User: How does this 91-residue minibinder sit on its target, a DUF86 domain-containing protein from Pseudomonadota?

Target: MSTDRAPAHLADMLGFSEELQSLVVGLSPTEFQSQRVLCLAVEKLFINLGEAAARMGDSNVQFPQIPWRQIIGLRNILAHGYEQVAHEILYQTIVQELPALSESLRVALQVRVHGSTVSGSL

Starting binder: SEEERALARELAEFWRRVLLALVEKIVENIPSLKRQLEVLQSFINILEKQLKEAEEEGHEAEKEEIEVMKILIKELKELYERVKRRYEASQ

Predicted structure:
């Protein structure tokens, strides 16, 4: 309560998002799917991303451009550990959405650390 | 602003399609129709709890995500009914 934890959670999310992107760089969907350890790592990192998103709590309302509920929903689906996860879908999510998510998180972190009036001058 | 709401809706809808596709693929790879129903019900219950919590908090900033969550839940319930009919026919 006396310590604002939102910057830490945003930084965690940004780190997980960038790590996810780095894990698939240079791989085709087929190459990614063939690497079992990498696929499991991607699953775990998406779970971690969703956990950090959940820890934002009410602070998430300051950043409505981030799809909080859907990110948390993905974590909940993955955490259930059902028999087969479609890793191609996770791959496509990484390559198509995480660059934009990282940019949104980067901006959100700057706003939260430096205040709500961060203009284009920074 | 209007543009910010439109972007939020587009991102939420993209994630909705991802979540729906992921659930569909998980379910279709489960051999037992009875277990498919159990897994679908579990996902629906999780999302309904999230929706209820979001609606009780009443944050206007989450309006687009809430509407997209309602669409996803409806789609999963429709899938549930399709699997249920197959299960009943197999009895």
């Amino acid at each position: 309560m006396s310590t604002d934890r939102a910057p830490a959670h945003l930084a965690d999310m940004l780190g997980f998002s960038e790590e996810l992107q780095s894990l698939v760089v240079g791989l085709s969907p087929t190459e990614f799917q063939s690497q079992r350890v990498l696929c499991l790592a991607v699953e775990k990192l998406f779970i971690n991303l969703g956990e950090a998103a959940a820890r934002m709590g009410d602070s998430n309302v300051q950043f409505p451009q981030i799809p909080w509920r859907q990110i948390i929903g993905l974590r909940n689906i993955l955490a259930h550990g059902y028999e087969q996860v479609a890793h191609e879908i996770l791959y496509q999510t990484i390559v198509q959405e995480l660059p934009a998510l990282s940019e949104s998180l980067r901006v959100a972190l700057q706003v939260r650390v430096h205040g709500s009036t961060v203009s284009g001058s920074l | 602003s209007e543009e910010e709401r439109a972007l939020a809706r587009e991102l939420a809808e993209f994630w909705r399609r991802v979540l729906l596709a992921l659930v569909e693929k998980i379910v279709e790879n489960i051999p037992s129709l009875k277990r498919q129903l159990e897994v679908l019900q579990s996902f629906i219950n999780i999302l309904e709890k999230q929706l209820k919590e979001a609606e009780e908090e009443g944050h206007e900033a989450e309006k687009e995500e809430i509407e997209v969550m309602k669409i996803l839940i409806k789609e999963l319930k429709e899938l549930y009914e399709r699997v249920k009919r197959r299960y009943e026919a197999s009895q």

Reply: The structures and outcomes here are all computed, not measured. The binder's first helix lays Trp15, Leu19 and Leu22 along a hydrophobic stretch that includes target Ile71, Leu74 and Ile77. Its second helix meets target Asn76, His80 and Tyr82, while the following loop and third helix gather around target Val61 and Arg69. Each trial is compared with the incumbent, the best design so far.

User: Which direction does affinity move with F14R?

Reply: Sharply upward in the prediction, so the edit is kept. Phe14, in the first helix, only rests against target Glu97. Arginine preserves that contact and adds a salt bridge, which probably explains the gain.

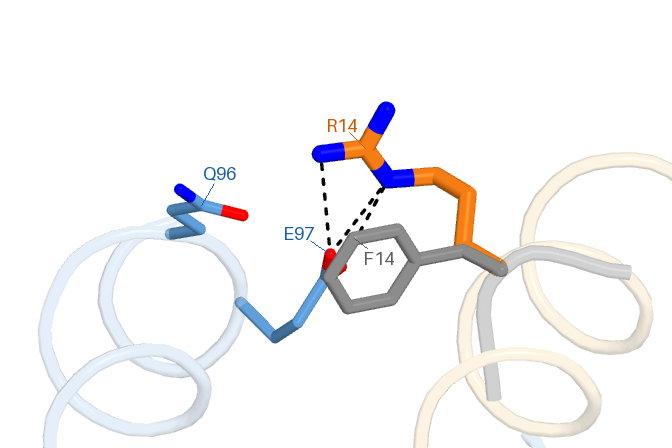
F14R beside target Gln96 and Glu97, with the old side chain gray, the new one orange and target residues blue. Each close-up shows one of several predicted models, with close polar atoms joined by dashes; only those that persist from model to model count as bonds in the text.

User: Tell me what W15F, V39N and I46N do to affinity.

Reply: They lower predicted affinity. The smaller ring at 15 loses target Thr93 and Leu98. Binder Asn39 hydrogen-bonds to target Tyr82, but position 46 lets go of target Asn76 and His80. Lost packing is a plausible cause, though no single edit can be blamed.

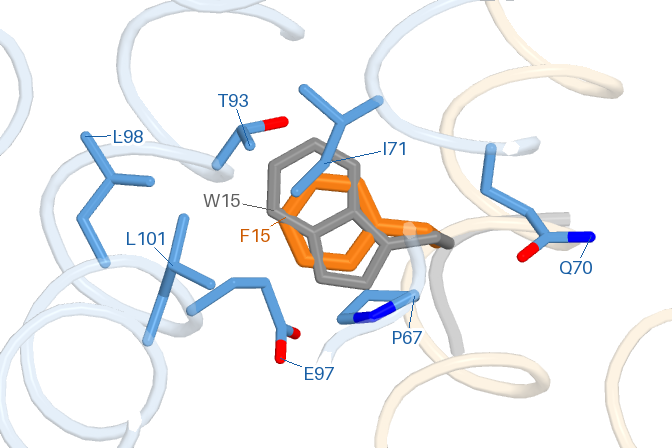
W15F among target Pro67, Ile71, Thr93 and Leu98.

User: True or false: L22F with H59F would cost some binding.

Reply: True, and the predicted loss is large. Binder Phe22 adds contacts with target Leu74, Ala86 and Leu90, while loop position 59 leaves target Val61, and binder Leu19 and Val23 leave target Ile77. These mixed changes do not clearly explain so large a drop.

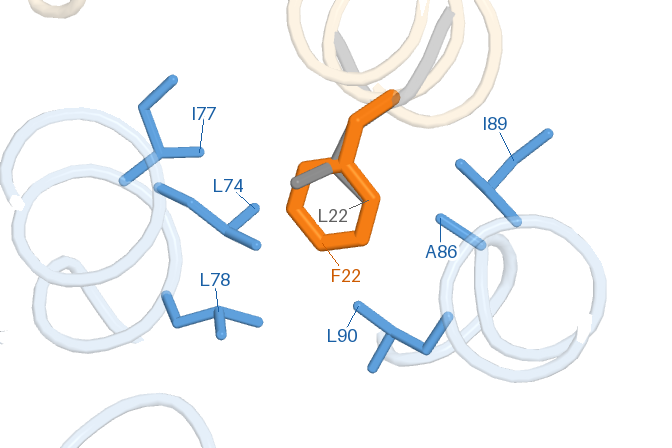
L22F among target Leu74, Ile77, Leu78 and Leu90.

User: Is L22Y with E65Q a favourable change?

Reply: Yes, it is predicted to be, and both edits join the incumbent. Binder Tyr22 extends to target Val85, Ala86 and Leu90, hydrogen-bonding to the Ala86 backbone. In the third helix, Gln65 adds bonds to the backbone of target Pro64 and Ile66, as an amide can donate hydrogen bonds that glutamate cannot. Either edit could carry the gain.

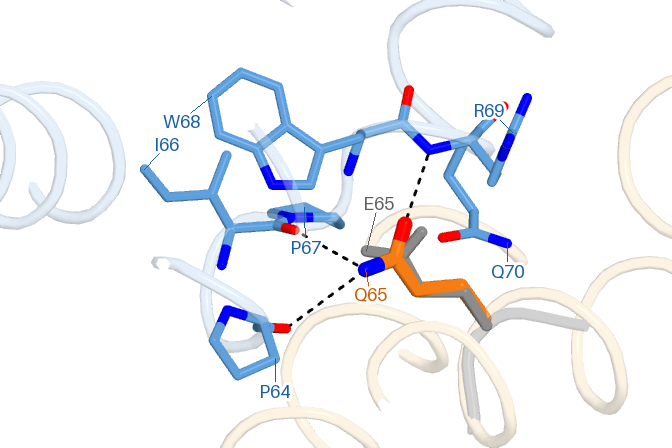
E65Q beside target Pro64, Ile66, Trp68 and Arg69.

User: Does the L19F variant bind more tightly or more loosely than the incumbent?

Reply: Far more loosely, as modelled. The ring trades target Gln70 for Gly73 and Ile77, while binder Ile26 and Ile30 lose target Tyr82. It may be too bulky for this spot, disturbing the packing farther along.

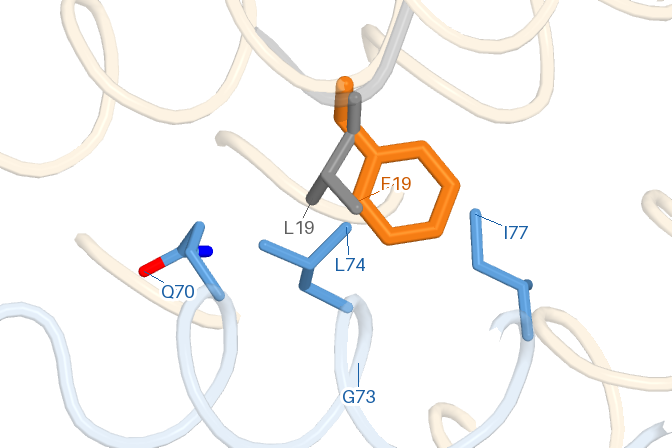
L19F facing target Gln70, Gly73, Leu74 and Ile77.

User: Verdict on L19A with H59M?

Reply: Neutral in the prediction, so neither is kept. Binder Ala19 gives up target Gln70 and Leu74 and only grazes Ile77, while binder Met59 still meets target Val61. Binder Trp15 now reaches target Leu74, perhaps compensating. Position 19 seems to tolerate shrinking better than growing.

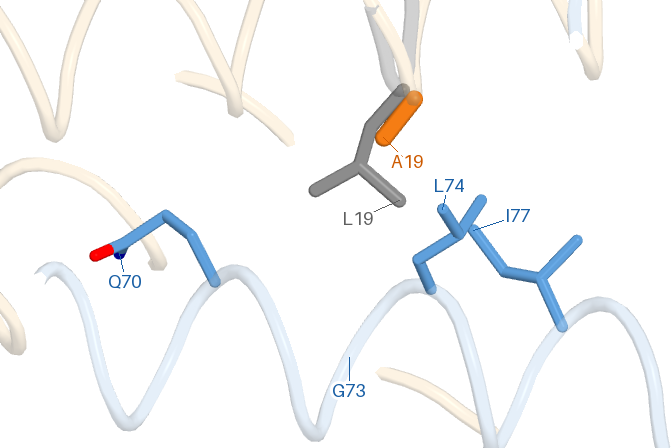
L19A facing target Gln70, Leu74 and Ile77.

User: Which way does affinity move with V18Q and M69N?

Reply: It is expected to stay about where it is. Binder Val18 touches target Thr93, whereas glutamine hydrogen-bonds to target Gln92, Thr93, Gln96 and Glu97. Binder position 69 swaps packing on target Arg69 for a bond to Gln70. The new bonds may only repay the cost of stripping water from polar groups.

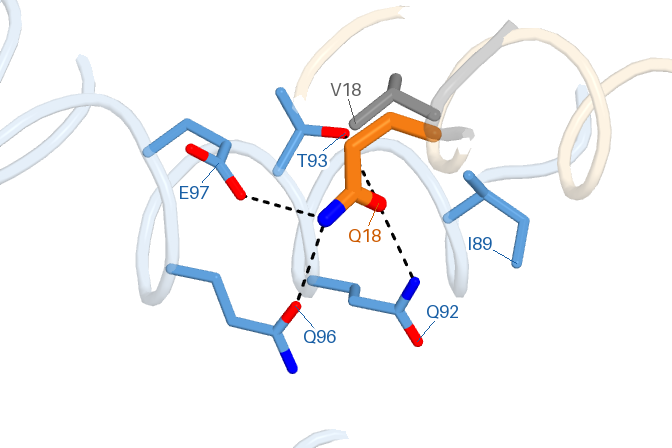
V18Q beside target Gln92, Thr93, Gln96 and Glu97.

User: Tell me what I26M does to affinity.

Reply: It leaves computed affinity essentially unchanged and is not kept. Late in the first helix, Ile26 contacts target Tyr82, Gln84, Val85 and Ala86. Methionine retains only Gln84, at little apparent cost.

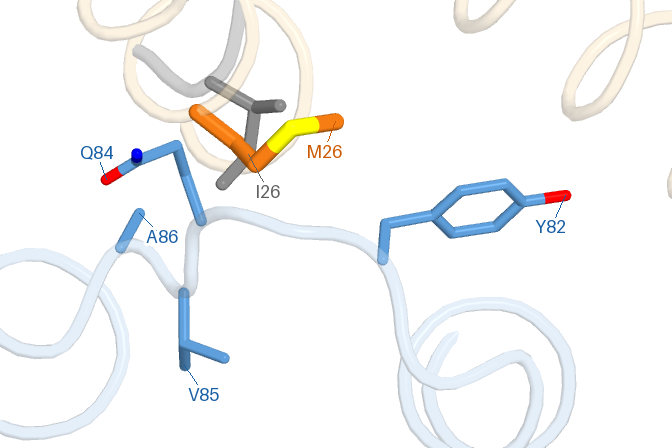
I26M beside target Tyr82, Gln84, Val85 and Ala86.

User: True or false: I46Y would cost some binding.

Reply: True, binding is predicted to weaken. This second-helix position keeps target His80 but loses Asn76, and binder Ile26 and Leu47 lose target Tyr82 and Ile77, respectively. The larger ring may unsettle the surrounding fit.

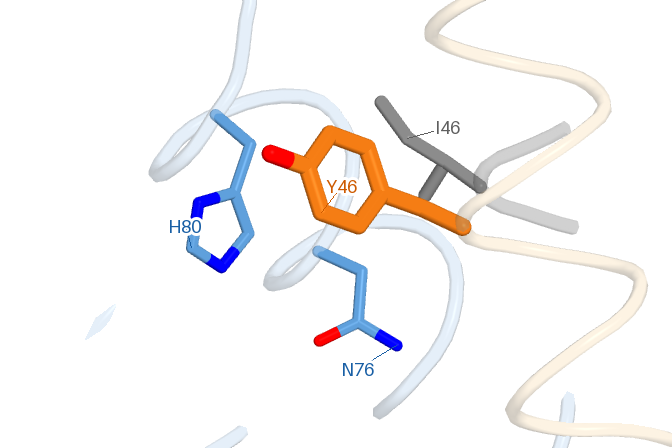
I46Y beside target Asn76 and His80.

User: Are I26M, F43I and V68Q favourable together?

Reply: Yes, the prediction is favourable, and all three carry forward. Binder Met26 touches target Tyr82 and Gln84. Binder Ile43 keeps target Ile77 and adds packing and a backbone hydrogen bond with Tyr82, while binder Gln68 only brushes target Gln70, where valine packs. Since I26M alone is neutral, the gain probably needs one or both of the other edits.

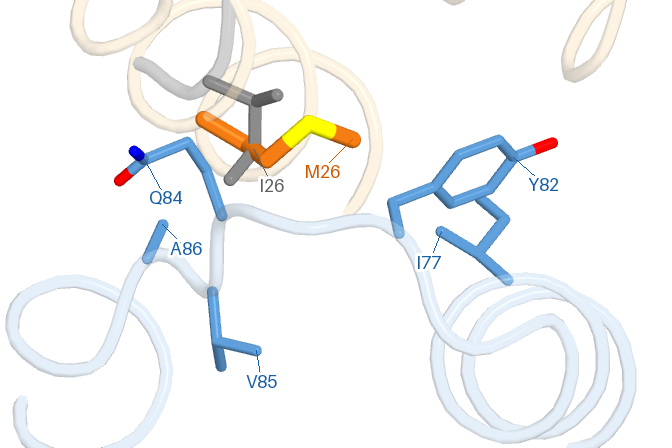
I26M with target Ile77, Tyr82 and Gln84.

User: Does a variant with R35L, A61F and Q65F bind more tightly or more loosely?

Reply: More loosely, by prediction. Binder Leu35 forfeits a salt bridge to target Glu83, and binder Phe65 cannot hydrogen-bond to the backbone of target Ile66, Trp68 and Arg69. Binder Phe61 adds packing on target Asn60 and Pro64, apparently too little to offset the polar losses.

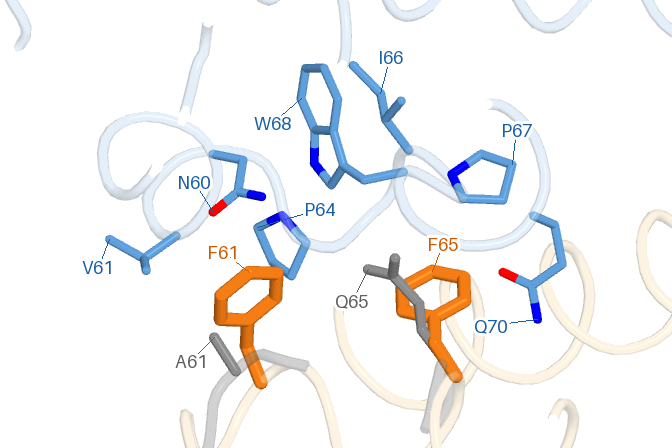
Q65F and A61F near target Asn60, Val61, Pro64 and Pro67.

User: Verdict on I43V?

Reply: Neutral as computed, so Ile43 stays. Valine makes the same contacts with target Ile77 and Tyr82, suggesting that either branched side chain suffices.

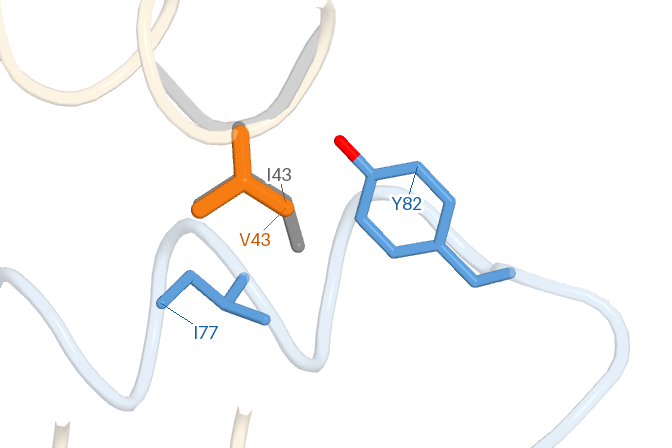
I43V against target Ile77 and Tyr82.

User: Which direction does affinity move with H59E?

Reply: Hardly anywhere, in the prediction. Binder His59 hydrogen-bonds to target Asp58 and touches Val61. Glutamate does neither, so those loop contacts seem dispensable.

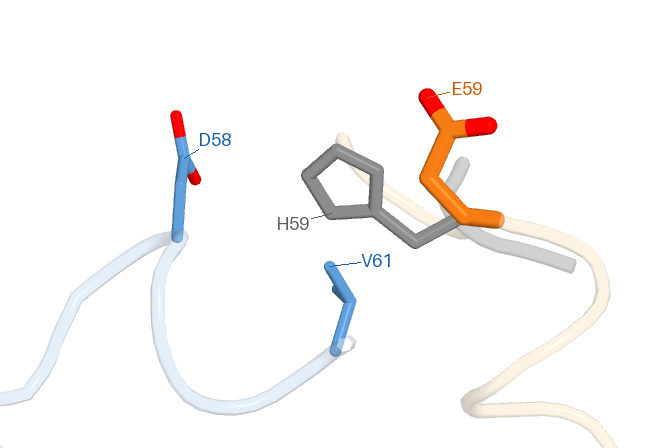
H59E near target Asp58 and Val61.

User: Tell me what M26Y, N29S and M69T do to affinity.

Reply: They lower modelled affinity. Binder Tyr26 shifts from target Tyr82 and Gln84 to Glu83, and binder Ser29 no longer reaches target Gln84. Binder Thr69 exchanges target Arg69 for a hydrogen bond to Gln70. A looser hold on the target's Tyr82 loop may be responsible, but the trial isolates no edit.

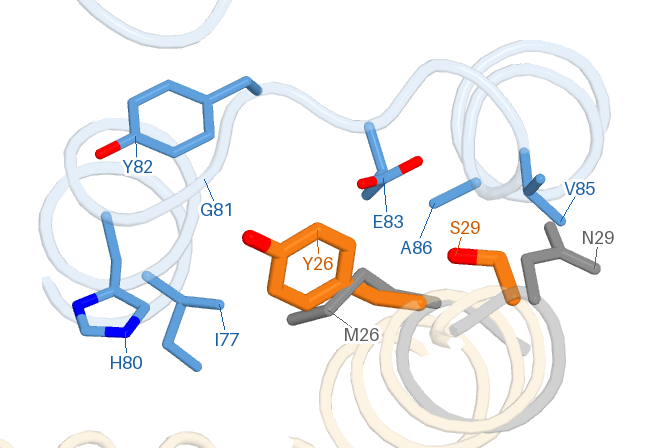
M26Y and N29S near target Tyr82, Glu83 and Val85.

User: True or false: Q50E would cost some binding.

Reply: False, predicted binding is retained. This second-helix residue trades a hydrogen bond to the backbone of target Arg69 for one to Asn76, seemingly an even exchange.

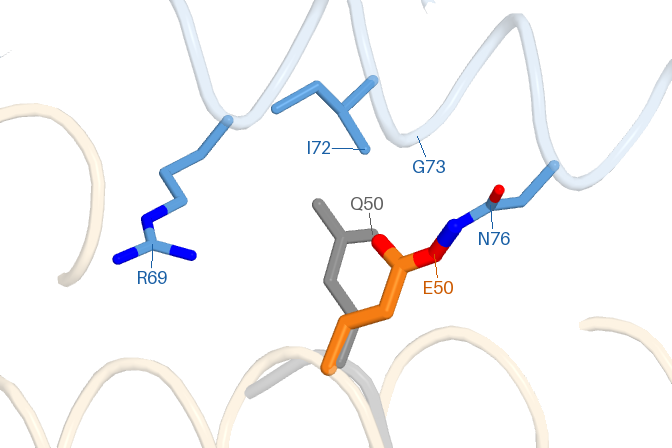
Q50E near target Arg69 and Asn76.

User: Is Y22F a favourable change?

Reply: It is predicted to be neither favourable nor harmful. Phenylalanine touches the same target residues, including Leu74, Leu78 and Leu90, so the hydroxyl appears unnecessary. The ring alone is therefore unlikely to explain the L22F and H59F result, although the surrounding design differs.

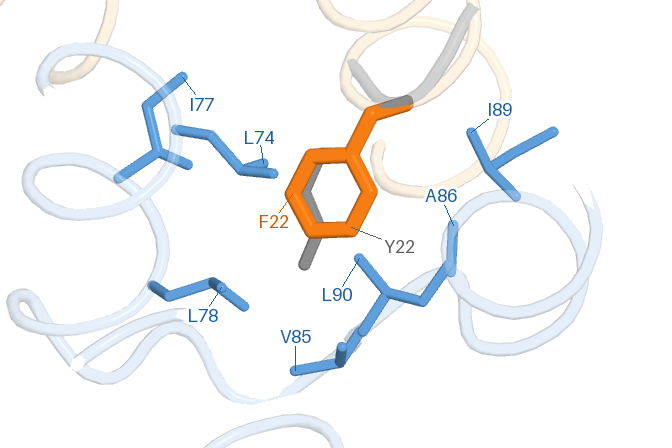
Y22F among target Leu74, Leu78, Ala86 and Leu90.

User: With W15F and I46S, is binding tighter or looser than the incumbent's?

Reply: Looser, as computed. Binder Phe15 again loses target Leu98, and binder Ser46 falls short of target His80. Both W15F trials also put a small polar residue at 46, so the two effects cannot be separated.

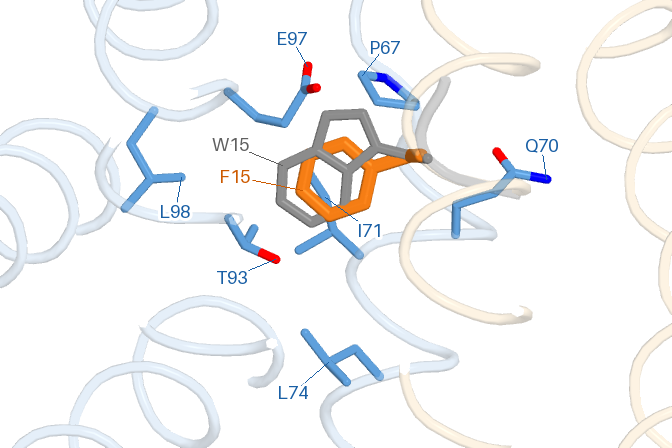
W15F among target Pro67, Ile71, Glu97 and Leu98.

User: Verdict on E4I with E62L?

Reply: Predicted neutral, so the incumbent stands. Binder Leu62 gives up a salt bridge to target Arg69 and a hydrogen bond to Asn60, resting instead on Val61 and Pro64. Binder position 4, previously free, also meets that proline. Hydrophobic gains may balance the polar losses.

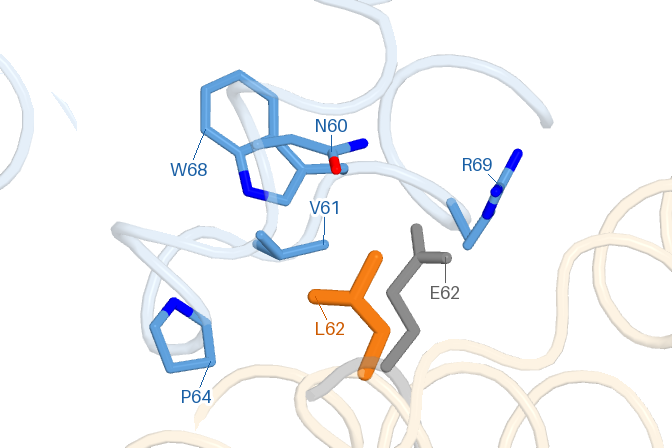
E62L near target Asn60, Val61, Pro64 and Arg69.

User: Which design comes out best overall?

Reply: The one carrying F14R, L22Y, I26M, F43I, E65Q and V68Q, which has a confidently modelled interface and is predicted to bind far better than the start.

Final binder: SEEERALARELAERWRRVLLAYVEKMVENIPSLKRQLEVLQSIINILEKQLKEAEEEGHEAEKEQIEQMKILIKELKELYERVKRRYEASQ

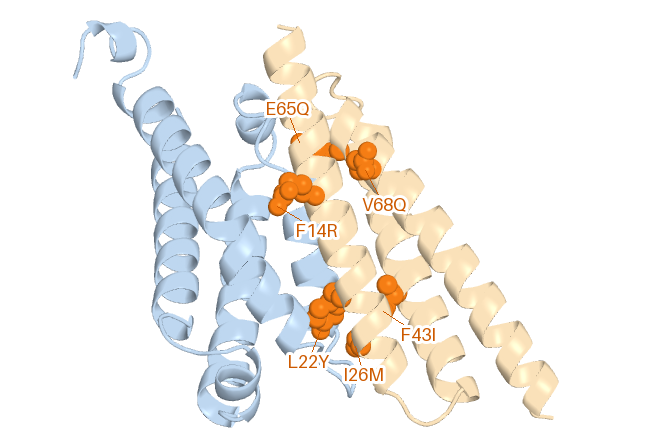
The final complex, with the target pale blue, the binder pale orange and side chains that differ from the start as orange spheres.

User: What does this target want from a binder?

Reply: The predictions most clearly favour arginine at binder position 14, opposite target Glu97. Along the same helix they favour tryptophan at 15, a side chain no bulkier than leucine at 19, and tyrosine or, in the final setting, phenylalanine at 22 for the hydrophobic patch around target Leu78.

Around target His80, Tyr82 and Gln84, they favour aliphatic binder residues: methionine or isoleucine at 26, isoleucine or valine at 43, and isoleucine at 46. Binder Gln65 suits the exposed target backbone, and binder Arg35 pairs with target Glu83. Several of these preferences rest on combined edits and are less certain.

The predictions argue against aromatic bulk at binder positions 19 and 46, against shrinking 15 and 46 together, and against combinations that strip the polar contacts at 35 and 65. Extra hydrogen bonds at 18 and exchanged contacts at 50 or 62 bring no evident predicted gain.